# Redesigning a minibinder for the heme-degrading monooxygenase HmoA

Target, HmoA from Geodermatophilaceae: MMTVLTTSKLRPGGEAEWDAAMRERFESAQRKPGWVSGQLLTPEDDPLSRVIVGTWNSREDWMAWHDDPAFLEKRTLLERLESAPNVTRWFHVVADARAGG

Starting binder, 94 residues: MSIAERVSRLDDDQRERLIAAVSEQIEIIKRIIEAAANAPSTSRNDNLVEKALYALSDLKYMRMALRKKNPRLFEFAYNEYQKTRAQVLELLAQ

In silico complex, binder last:
Amino acid sequence: MMTVLTTSKLRPGGEAEWDAAMRERFESAQRKPGWVSGQLLTPEDDPLSRVIVGTWNSREDWMAWHDDPAFLEKRTLLERLESAPNVTRWFHVVADARAGG
Amino acid sequence: MSIAERVSRLDDDQRERLIAAVSEQIEIIKRIIEAAANAPSTSRNDNLVEKALYALSDLKYMRMALRKKNPRLFEFAYNEYQKTRAQVLELLAQ
């Protein structure tokens, strides 16, 4: 199981449109094989920063998601609303504890 | 002449040669992804995997567009590939 963190820096004024597009990407991704969970985060002290947290059963599932037909159009929309290239890091999940079960 | 206009004028032999050239680039990108994904996890290698996956997606769309004779889709994916290819090359140079 793998968690991917992607840090994005948004252009001022693009937050609402970027957030809407990312929610649509989450809707699409959760229907893909191997999707486990996702979160969209913003630091309390930087409203133009986002951290995208995506957990997949395997790296191969995360890699295969990049073949989604909608991926290219959504990628270009998001990139127009960003002020810098994204930074991505992936992590092997060594413990996974959740409320309720 | 635009990229879409150039692609629309390809004959069958020219189209097949371009499909073959795109397919060769797909295999090169796949090797880059495999090497980076099997290397130690660092910020550089993790980003390289993702940007190479973007380039692979662009190349696959270029190939599909050629097979379906869709010059506008080819042009869109080609322009995106130029950007993602540059990002991959920059990361490889680190």

The target site combines a helical surface with a strand running from Val87 to Trp90. The target's Trp62, Met63, Phe71 and Leu72 offer nonpolar packing, while its Asp67, Arg75, Glu79 and Arg89 supply charges. The binder meets them mainly through its third and fourth helices.

All structures and effects on binding described here come from computation, not experiment. Each variant makes replacements in the parent, the best binder so far. Residues belong to the binder unless assigned to the target.

## Variant 1

Q: What follows from Ala37 to Val, Val49 to Leu, Leu53 to Arg and Lys60 to Ala?

A: A large predicted loss. In the parent, Ala37 touches target Arg59, Val49 and Leu53 share target Trp62, and Lys60 pairs with target Asp67. The variant cannot be placed reliably. Putting a charge in a nonpolar patch while deleting a salt bridge is a plausible cause.

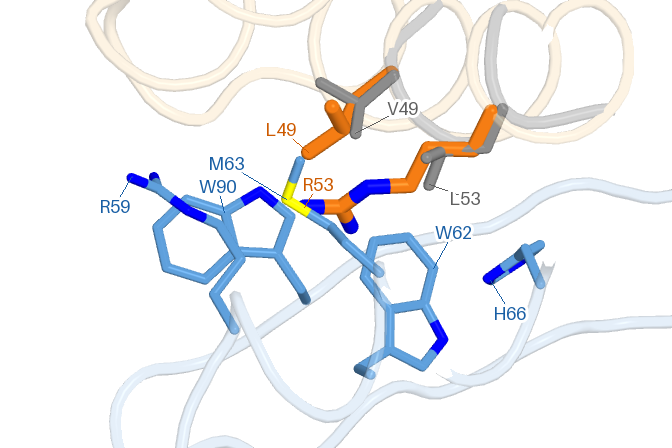
Leu53 to Arg and Val49 to Leu on the parent's pose, with old side chains gray, new ones orange, and target residues, including Trp62 and Met63, blue. Each close-up shows one of several predicted models, with close polar atoms joined by dashes; the text counts only contacts that most of the models share.

## Variant 2

Q: Does Thr42 to Asp, in a loop, matter?

A: The prediction is essentially unchanged. Both side chains only graze target Arg89, so the added negative charge finds no salt bridge.

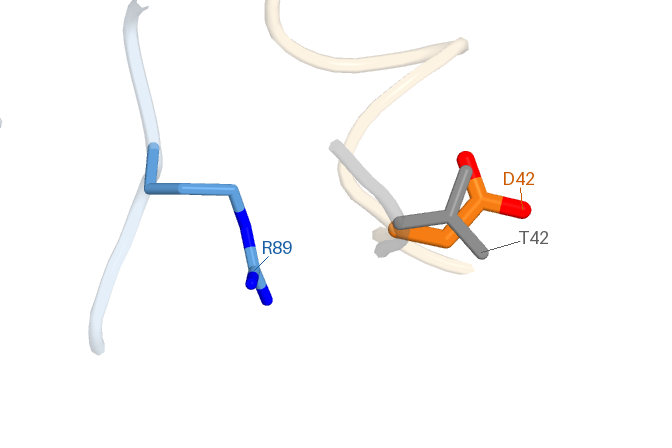
Thr42 to Asp beside target Arg89.

## Variant 3

Q: How do Glu50 to Ala, Leu53 to Phe, Asp58 to Phe and Tyr61 to Gln fare?

A: The variant underperforms badly in silico, with no dependable pose. These third-helix replacements remove Glu50's hydrogen bond to target Thr88, Asp58's salt bridge to target Arg75, and the ring covering target Pro69 and Leu72. Their separate costs are unknown.

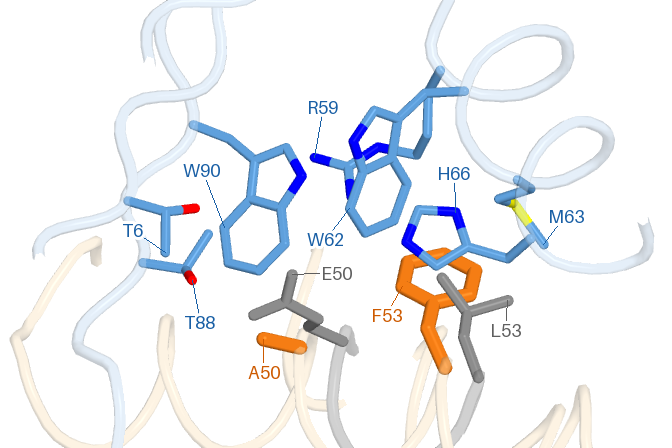
Leu53 to Phe and Glu50 to Ala near target Trp62, His66 and Thr88.

## Variant 4

Q: What about Gln25 to Asp, Ile32 to Val and Ile33 to Val in the second helix?

A: The variant roughly ties its parent in silico. Positions 25 and 32 make no lasting target contact, and either side chain at 33 merely brushes target Met63.

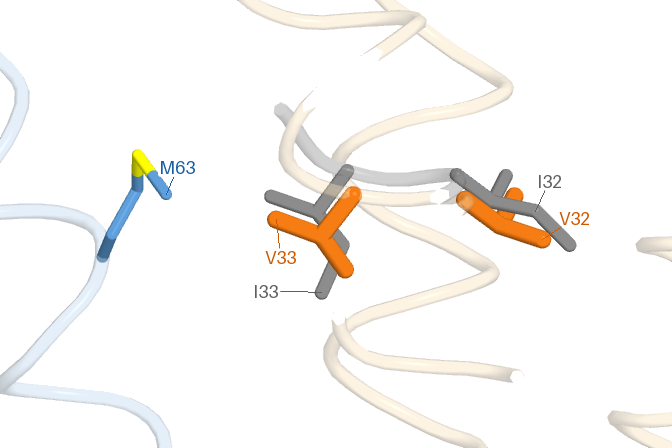
Ile33 to Val and Ile32 to Val, with target Met63.

## Variant 5

Q: What comes of Glu50 to His, Tyr54 to Asn and Glu80 to Gln?

A: The binder is far less likely to bind, by the model, and its placement is uncertain. In the parent, Glu50 bonds to target Thr88, Glu80 pairs with target Arg75, and Tyr54 lies against target His66, Phe71 and Arg75. Asparagine probably cannot fill the ring's space, though its effect is not isolated.

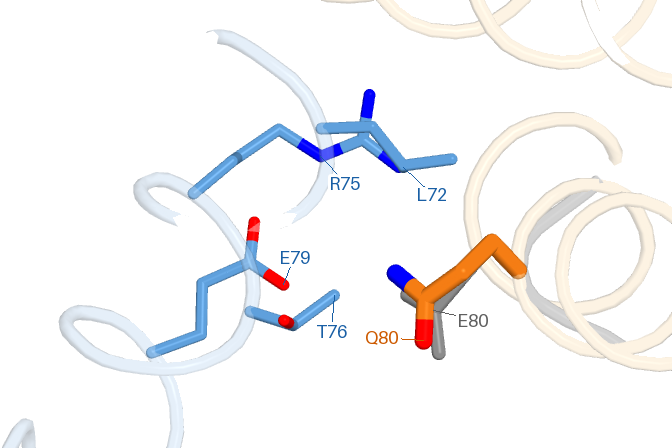
Glu80 to Gln on the parent's pose, near target Arg75 and Glu79.

## Variant 6

Q: How does the binder respond to Ser43 to Tyr, Asp46 to Glu and Glu50 to Gln?

A: With a predicted gain, making this the new parent. At the start of the third helix, Tyr43 rests on target Val87, which serine hardly reaches. Glu46 keeps the hydrogen bond to target Trp90's backbone but loses the salt bridge to target Arg89. Gln50 still packs against target Trp62 and Thr88, while its hydrogen bond moves from target Thr88 to His66. The added packing and new bond may outweigh the losses.

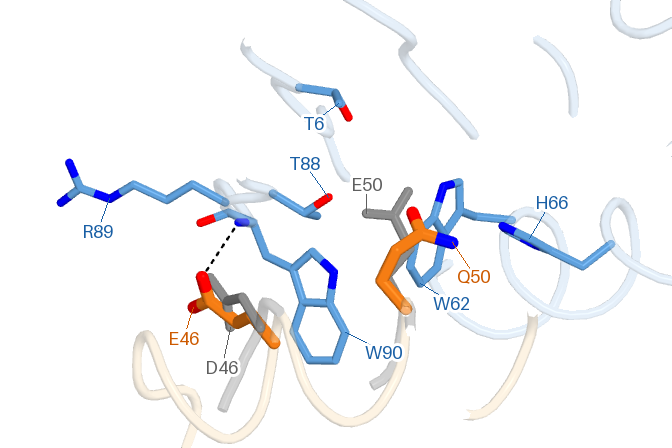
Asp46 to Glu and Glu50 to Gln near target His66, Thr88, Arg89 and Trp90.

## Variant 7

Q: What do Glu46 to Ser, Leu53 to Ile and Glu80 to Gly do?

A: They bring a large predicted loss and no trustworthy pose. Serine probably falls short of target Arg89 and Trp90, and glycine has no side chain for target Leu72 and Thr76. Isoleucine, branching nearer the backbone, may fit target Trp62 less well than leucine.

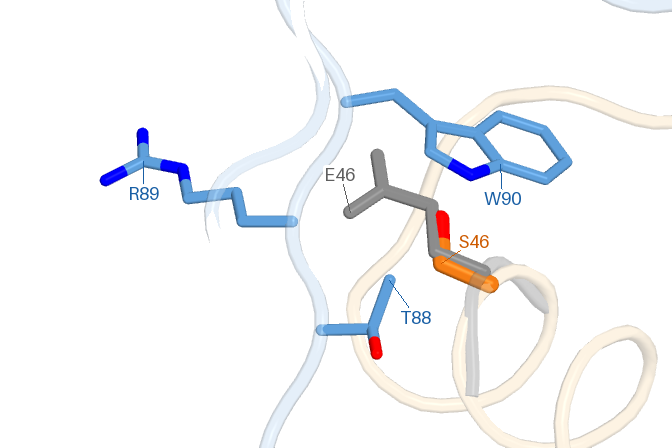
Glu46 to Ser on the parent's pose, beside target Thr88, Arg89 and Trp90.

## Variant 8

Q: Where do Tyr43 to Phe, Glu46 to Val, Leu53 to Gly and Tyr54 to Glu lead?

A: The variant underperforms severely in silico, and its placement is unresolved. Positions 43 and 46 normally meet the target strand, while Leu53 and Tyr54 cover target Trp62, His66 and Phe71. Stripping that central packing is probably costly, and glycine may also weaken the helix.

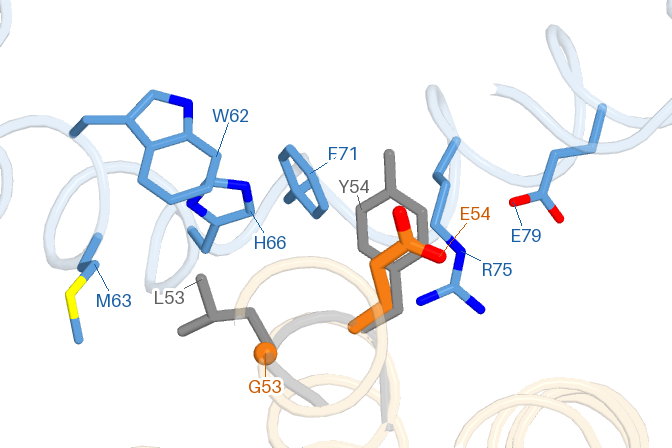
Tyr54 to Glu and Leu53 to Gly on the parent's pose, near target Trp62, His66 and Phe71.

## Variant 9

Q: Does the charge reversal Glu34 to Arg register?

A: Binding is about as likely as before, by the model. Neither side chain at this second-helix position steadily touches the target. Ala37 loses its packing against target Met63 at no evident cost.

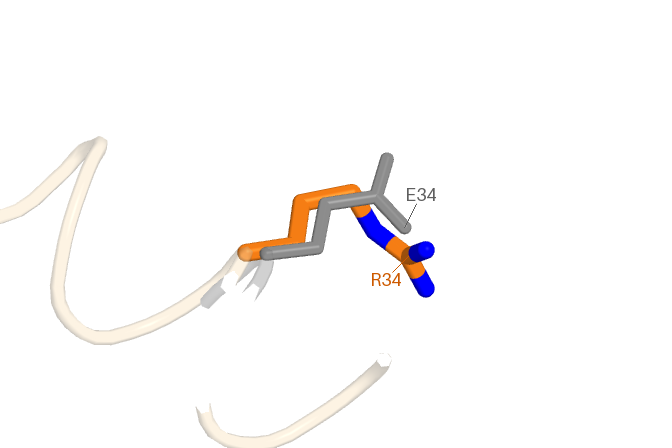
Glu34 to Arg, with no target residue close enough to draw.

## Variant 10

Q: What results from Tyr43 to Phe, Glu46 to Arg and Tyr54 to His?

A: The predicted loss is large, and no reliable pose emerges. Phenylalanine retains a ring for target Val87, but Arg46 may repel target Arg89, and histidine offers target Phe71 and Arg75 less surface than tyrosine does.

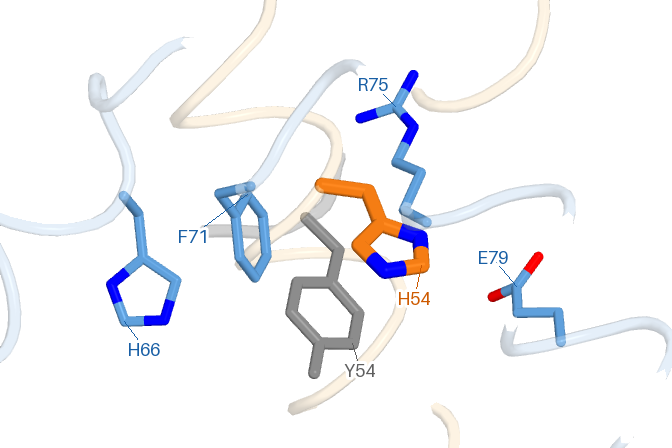
Tyr54 to His among target His66, Phe71 and Arg75.

## Variant 11

Q: How do Ala37 to Ile, Tyr54 to Glu and Asp58 to Tyr perform?

A: By the model, this variant is much less likely to bind. Its placement is unsure, but it lacks both the ring against target Phe71 and Asp58's salt bridge to target Arg75. Isoleucine may also crowd target Arg59 and Met63, where alanine fits.

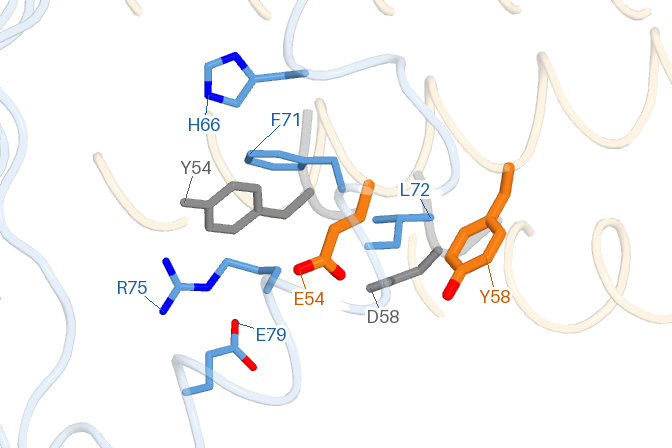
Tyr54 to Glu and Asp58 to Tyr near target Phe71, Leu72 and Arg75.

## Variant 12

Q: What is the effect of Arg6 to Ile, Leu56 to Ser, Asp58 to Ala and Pro71 to Gly?

A: The variant outperforms in silico, and all four replacements carry forward. Only position 58 contacts the target, trading a salt bridge with target Arg75 for packing against target Leu72. Elsewhere, Glu80 also loses its bridge to target Arg75, while Lys83 gains one to target Glu79 and Phe76 reaches target Glu73. A small nonpolar side chain may let the helices settle better, though the other three replacements could contribute.

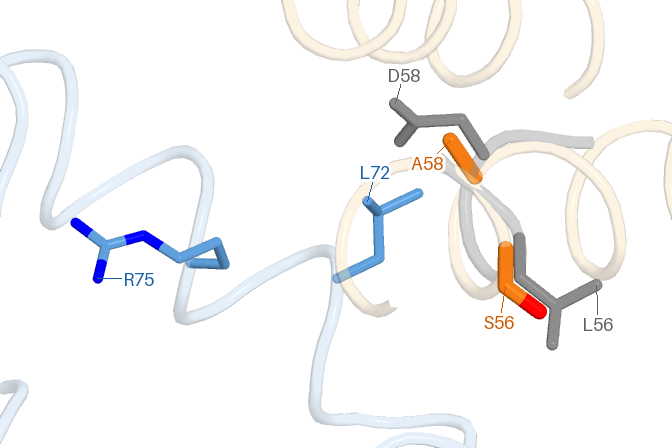
Asp58 to Ala and Leu56 to Ser, with target Leu72 and Arg75.

## Variant 13

Q: What happens with Gln50 to Leu, Tyr54 to Trp and Tyr61 to Met?

A: A predicted loss. Leu50 packs against target Trp62 and Trp90 but cannot make the parent's hydrogen bonds to target His66 and Thr88. Trp54 still touches target Phe71 and Arg75, without tyrosine's bonds to target Arg75 and Asn86. Met61 keeps target Pro69 and Leu72 but loses Glu73. Nonpolar packing apparently fails to make up for the lost contacts.

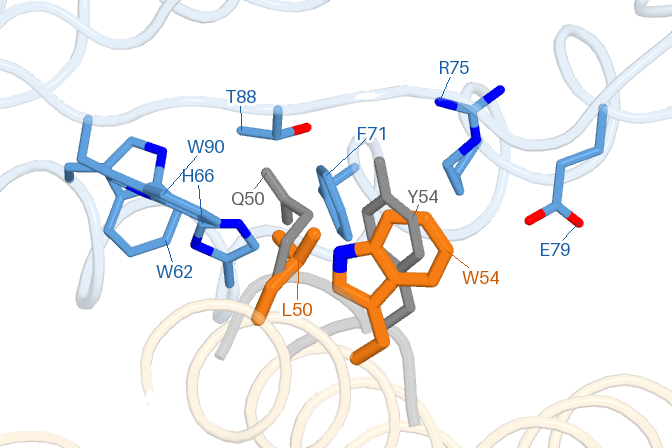
Tyr54 to Trp and Gln50 to Leu near target Trp62, Phe71, Arg75 and Trp90.

## Variant 14

Q: How does Gln50 to Ser fare alone?

A: It performs about equally in silico. Serine still touches target Thr88 but gives up both hydrogen bonds and the contact with target Trp62. Nearby, Ser57 gains packing against target Phe71, and Tyr54 loses its bond to target Arg75. The contacts do not readily explain this tolerance.

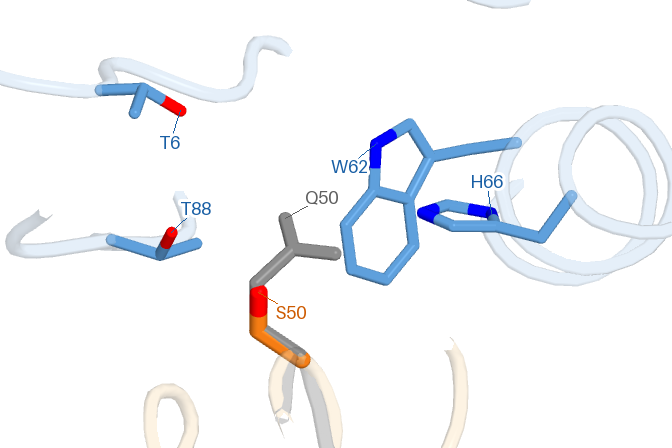
Gln50 to Ser near target Trp62, His66 and Thr88.

## Variant 15

Q: What do Leu53 to Glu, Ser57 to Arg and Ala77 to Ile yield?

A: A steep predicted loss, with no credible pose. Ser57 and Ala77 only skim the target around Leu72, so larger residues might crowd it. Glutamate would also put a charge where leucine covers target Trp62, Met63 and His66.

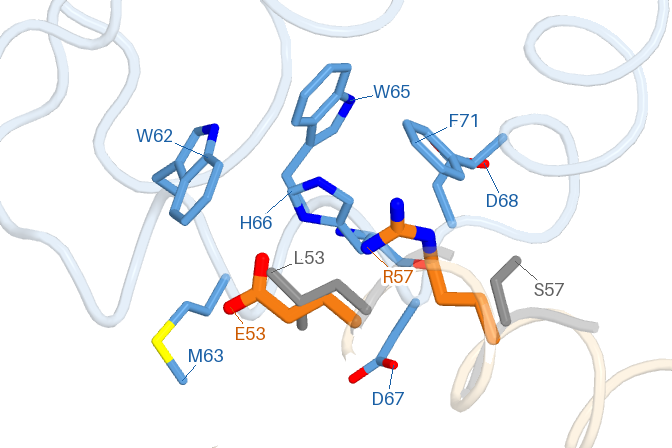
Ser57 to Arg and Leu53 to Glu on the parent's pose, near target Trp62, Met63 and His66.

## Variant 16

Q: What does Glu80 to Gln do by itself?

A: The binder is more likely to bind, by the model, and becomes the parent. This fourth-helix position keeps its packing against target Leu72 and Thr76, and the neutral amide now hydrogen-bonds to target Glu79. Relief of repulsion between two acids probably explains the gain. It also suggests that variant 5 suffers from its other replacements, although its parent differs.

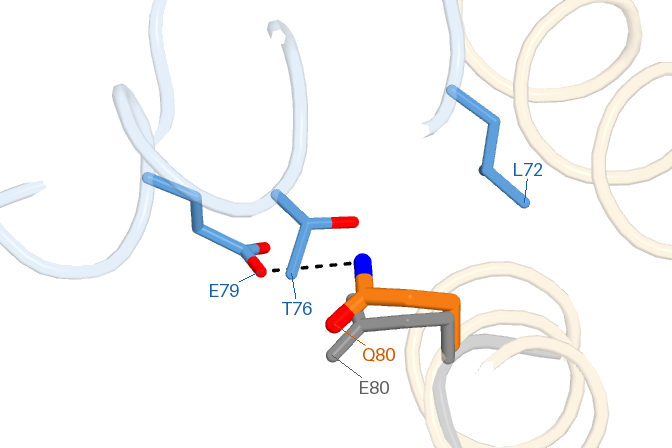
Glu80 to Gln beside target Leu72, Thr76 and Glu79.

## Variant 17

Q: What about the neighbouring replacement, Asn79 to Asp?

A: There is no appreciable predicted change. Neither side chain holds a target contact, which may be why an acid is tolerated here.

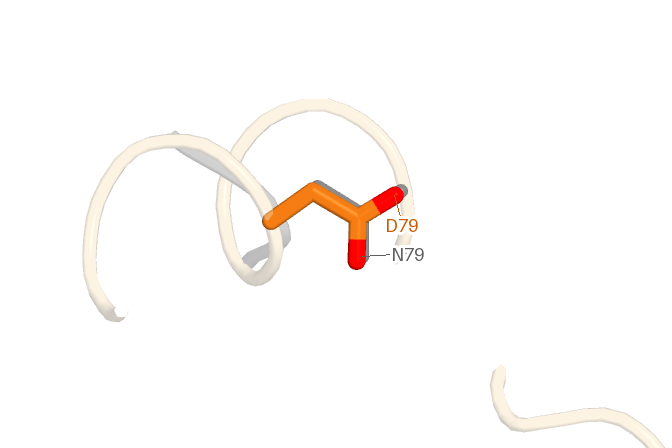
Asn79 to Asp, with no target residue near enough to show.

## Variant 18

Q: How does Phe76 to Leu, in the fourth helix, compare?

A: It underperforms in silico. Phenylalanine spans target Leu72, Glu73 and Thr76, whereas leucine reaches only the last. Ala58 also loses target Leu72, and Tyr61 loses target Glu73, suggesting that the broad ring supports neighbouring contacts.

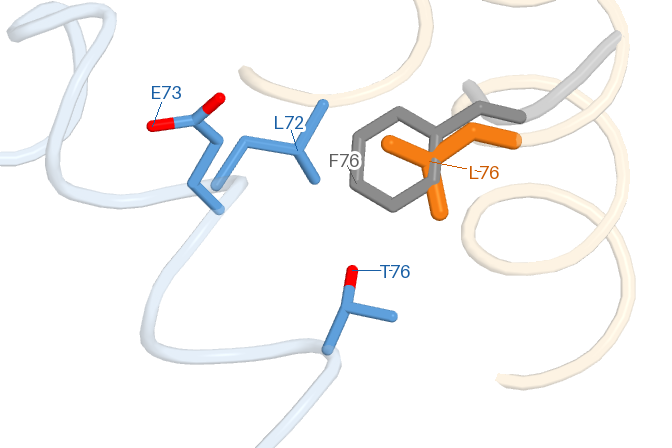
Phe76 to Leu against target Leu72, Glu73 and Thr76.

## Variant 19

Q: What if Ser8 to Ala and Arg17 to Ala accompany Phe76 to Leu?

A: The result is again a predicted loss. Positions 8 and 17 lie outside the interface. Leu76 retains only target Thr76, and Ala58 again parts from target Leu72, pointing to the missing ring as the likely cause.

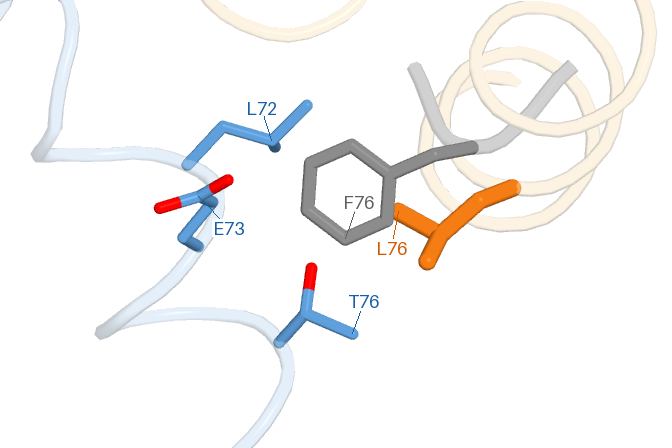
Phe76 to Leu, with target Leu72, Glu73 and Thr76.

## The final design and its lessons

Variant 16 is the best overall, a large predicted gain over the start with a confidently modelled interface. It carries Arg6 to Ile, Ser43 to Tyr, Asp46 to Glu, Glu50 to Gln, Leu56 to Ser, Asp58 to Ala, Pro71 to Gly and Glu80 to Gln.

Final binder: MSIAEIVSRLDDDQRERLIAAVSEQIEIIKRIIEAAANAPSTYRNENLVQKALYASSALKYMRMALRKKNGRLFEFAYNQYQKTRAQVLELLAQ

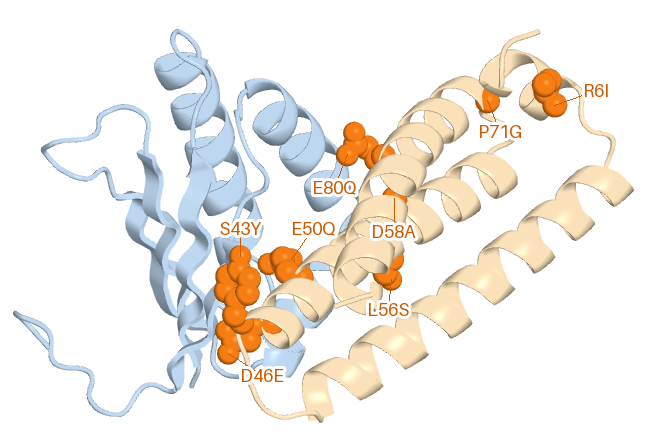
The final complex, with the target pale blue, the binder pale orange, and side chains that differ from the start as orange spheres.

The predictions favor a centre built on Leu53, against target Trp62, Met63 and His66, and Tyr54, against target Phe71 and Arg75. Every variant replacing either loses ground, though always with other replacements present. Around target Leu72, they favor aromatic Phe76, alongside Tyr61 and a small Ala58. Beside target Glu79, they favor neutral Gln80, with Lys83 supplying a salt bridge. Of these preferences, only those at 76 and 80 are isolated by single replacements.

Along the target strand, the favored design uses Tyr43 for packing and polar Glu46 and Asn47 for hydrogen bonds to the backbone, while position 50 accepts glutamine or serine. The predictions argue against charges at 53 and 54, an acid facing target Glu79, and trading the ring at 76 for leucine. Variants that change only positions outside the interface make little predicted difference.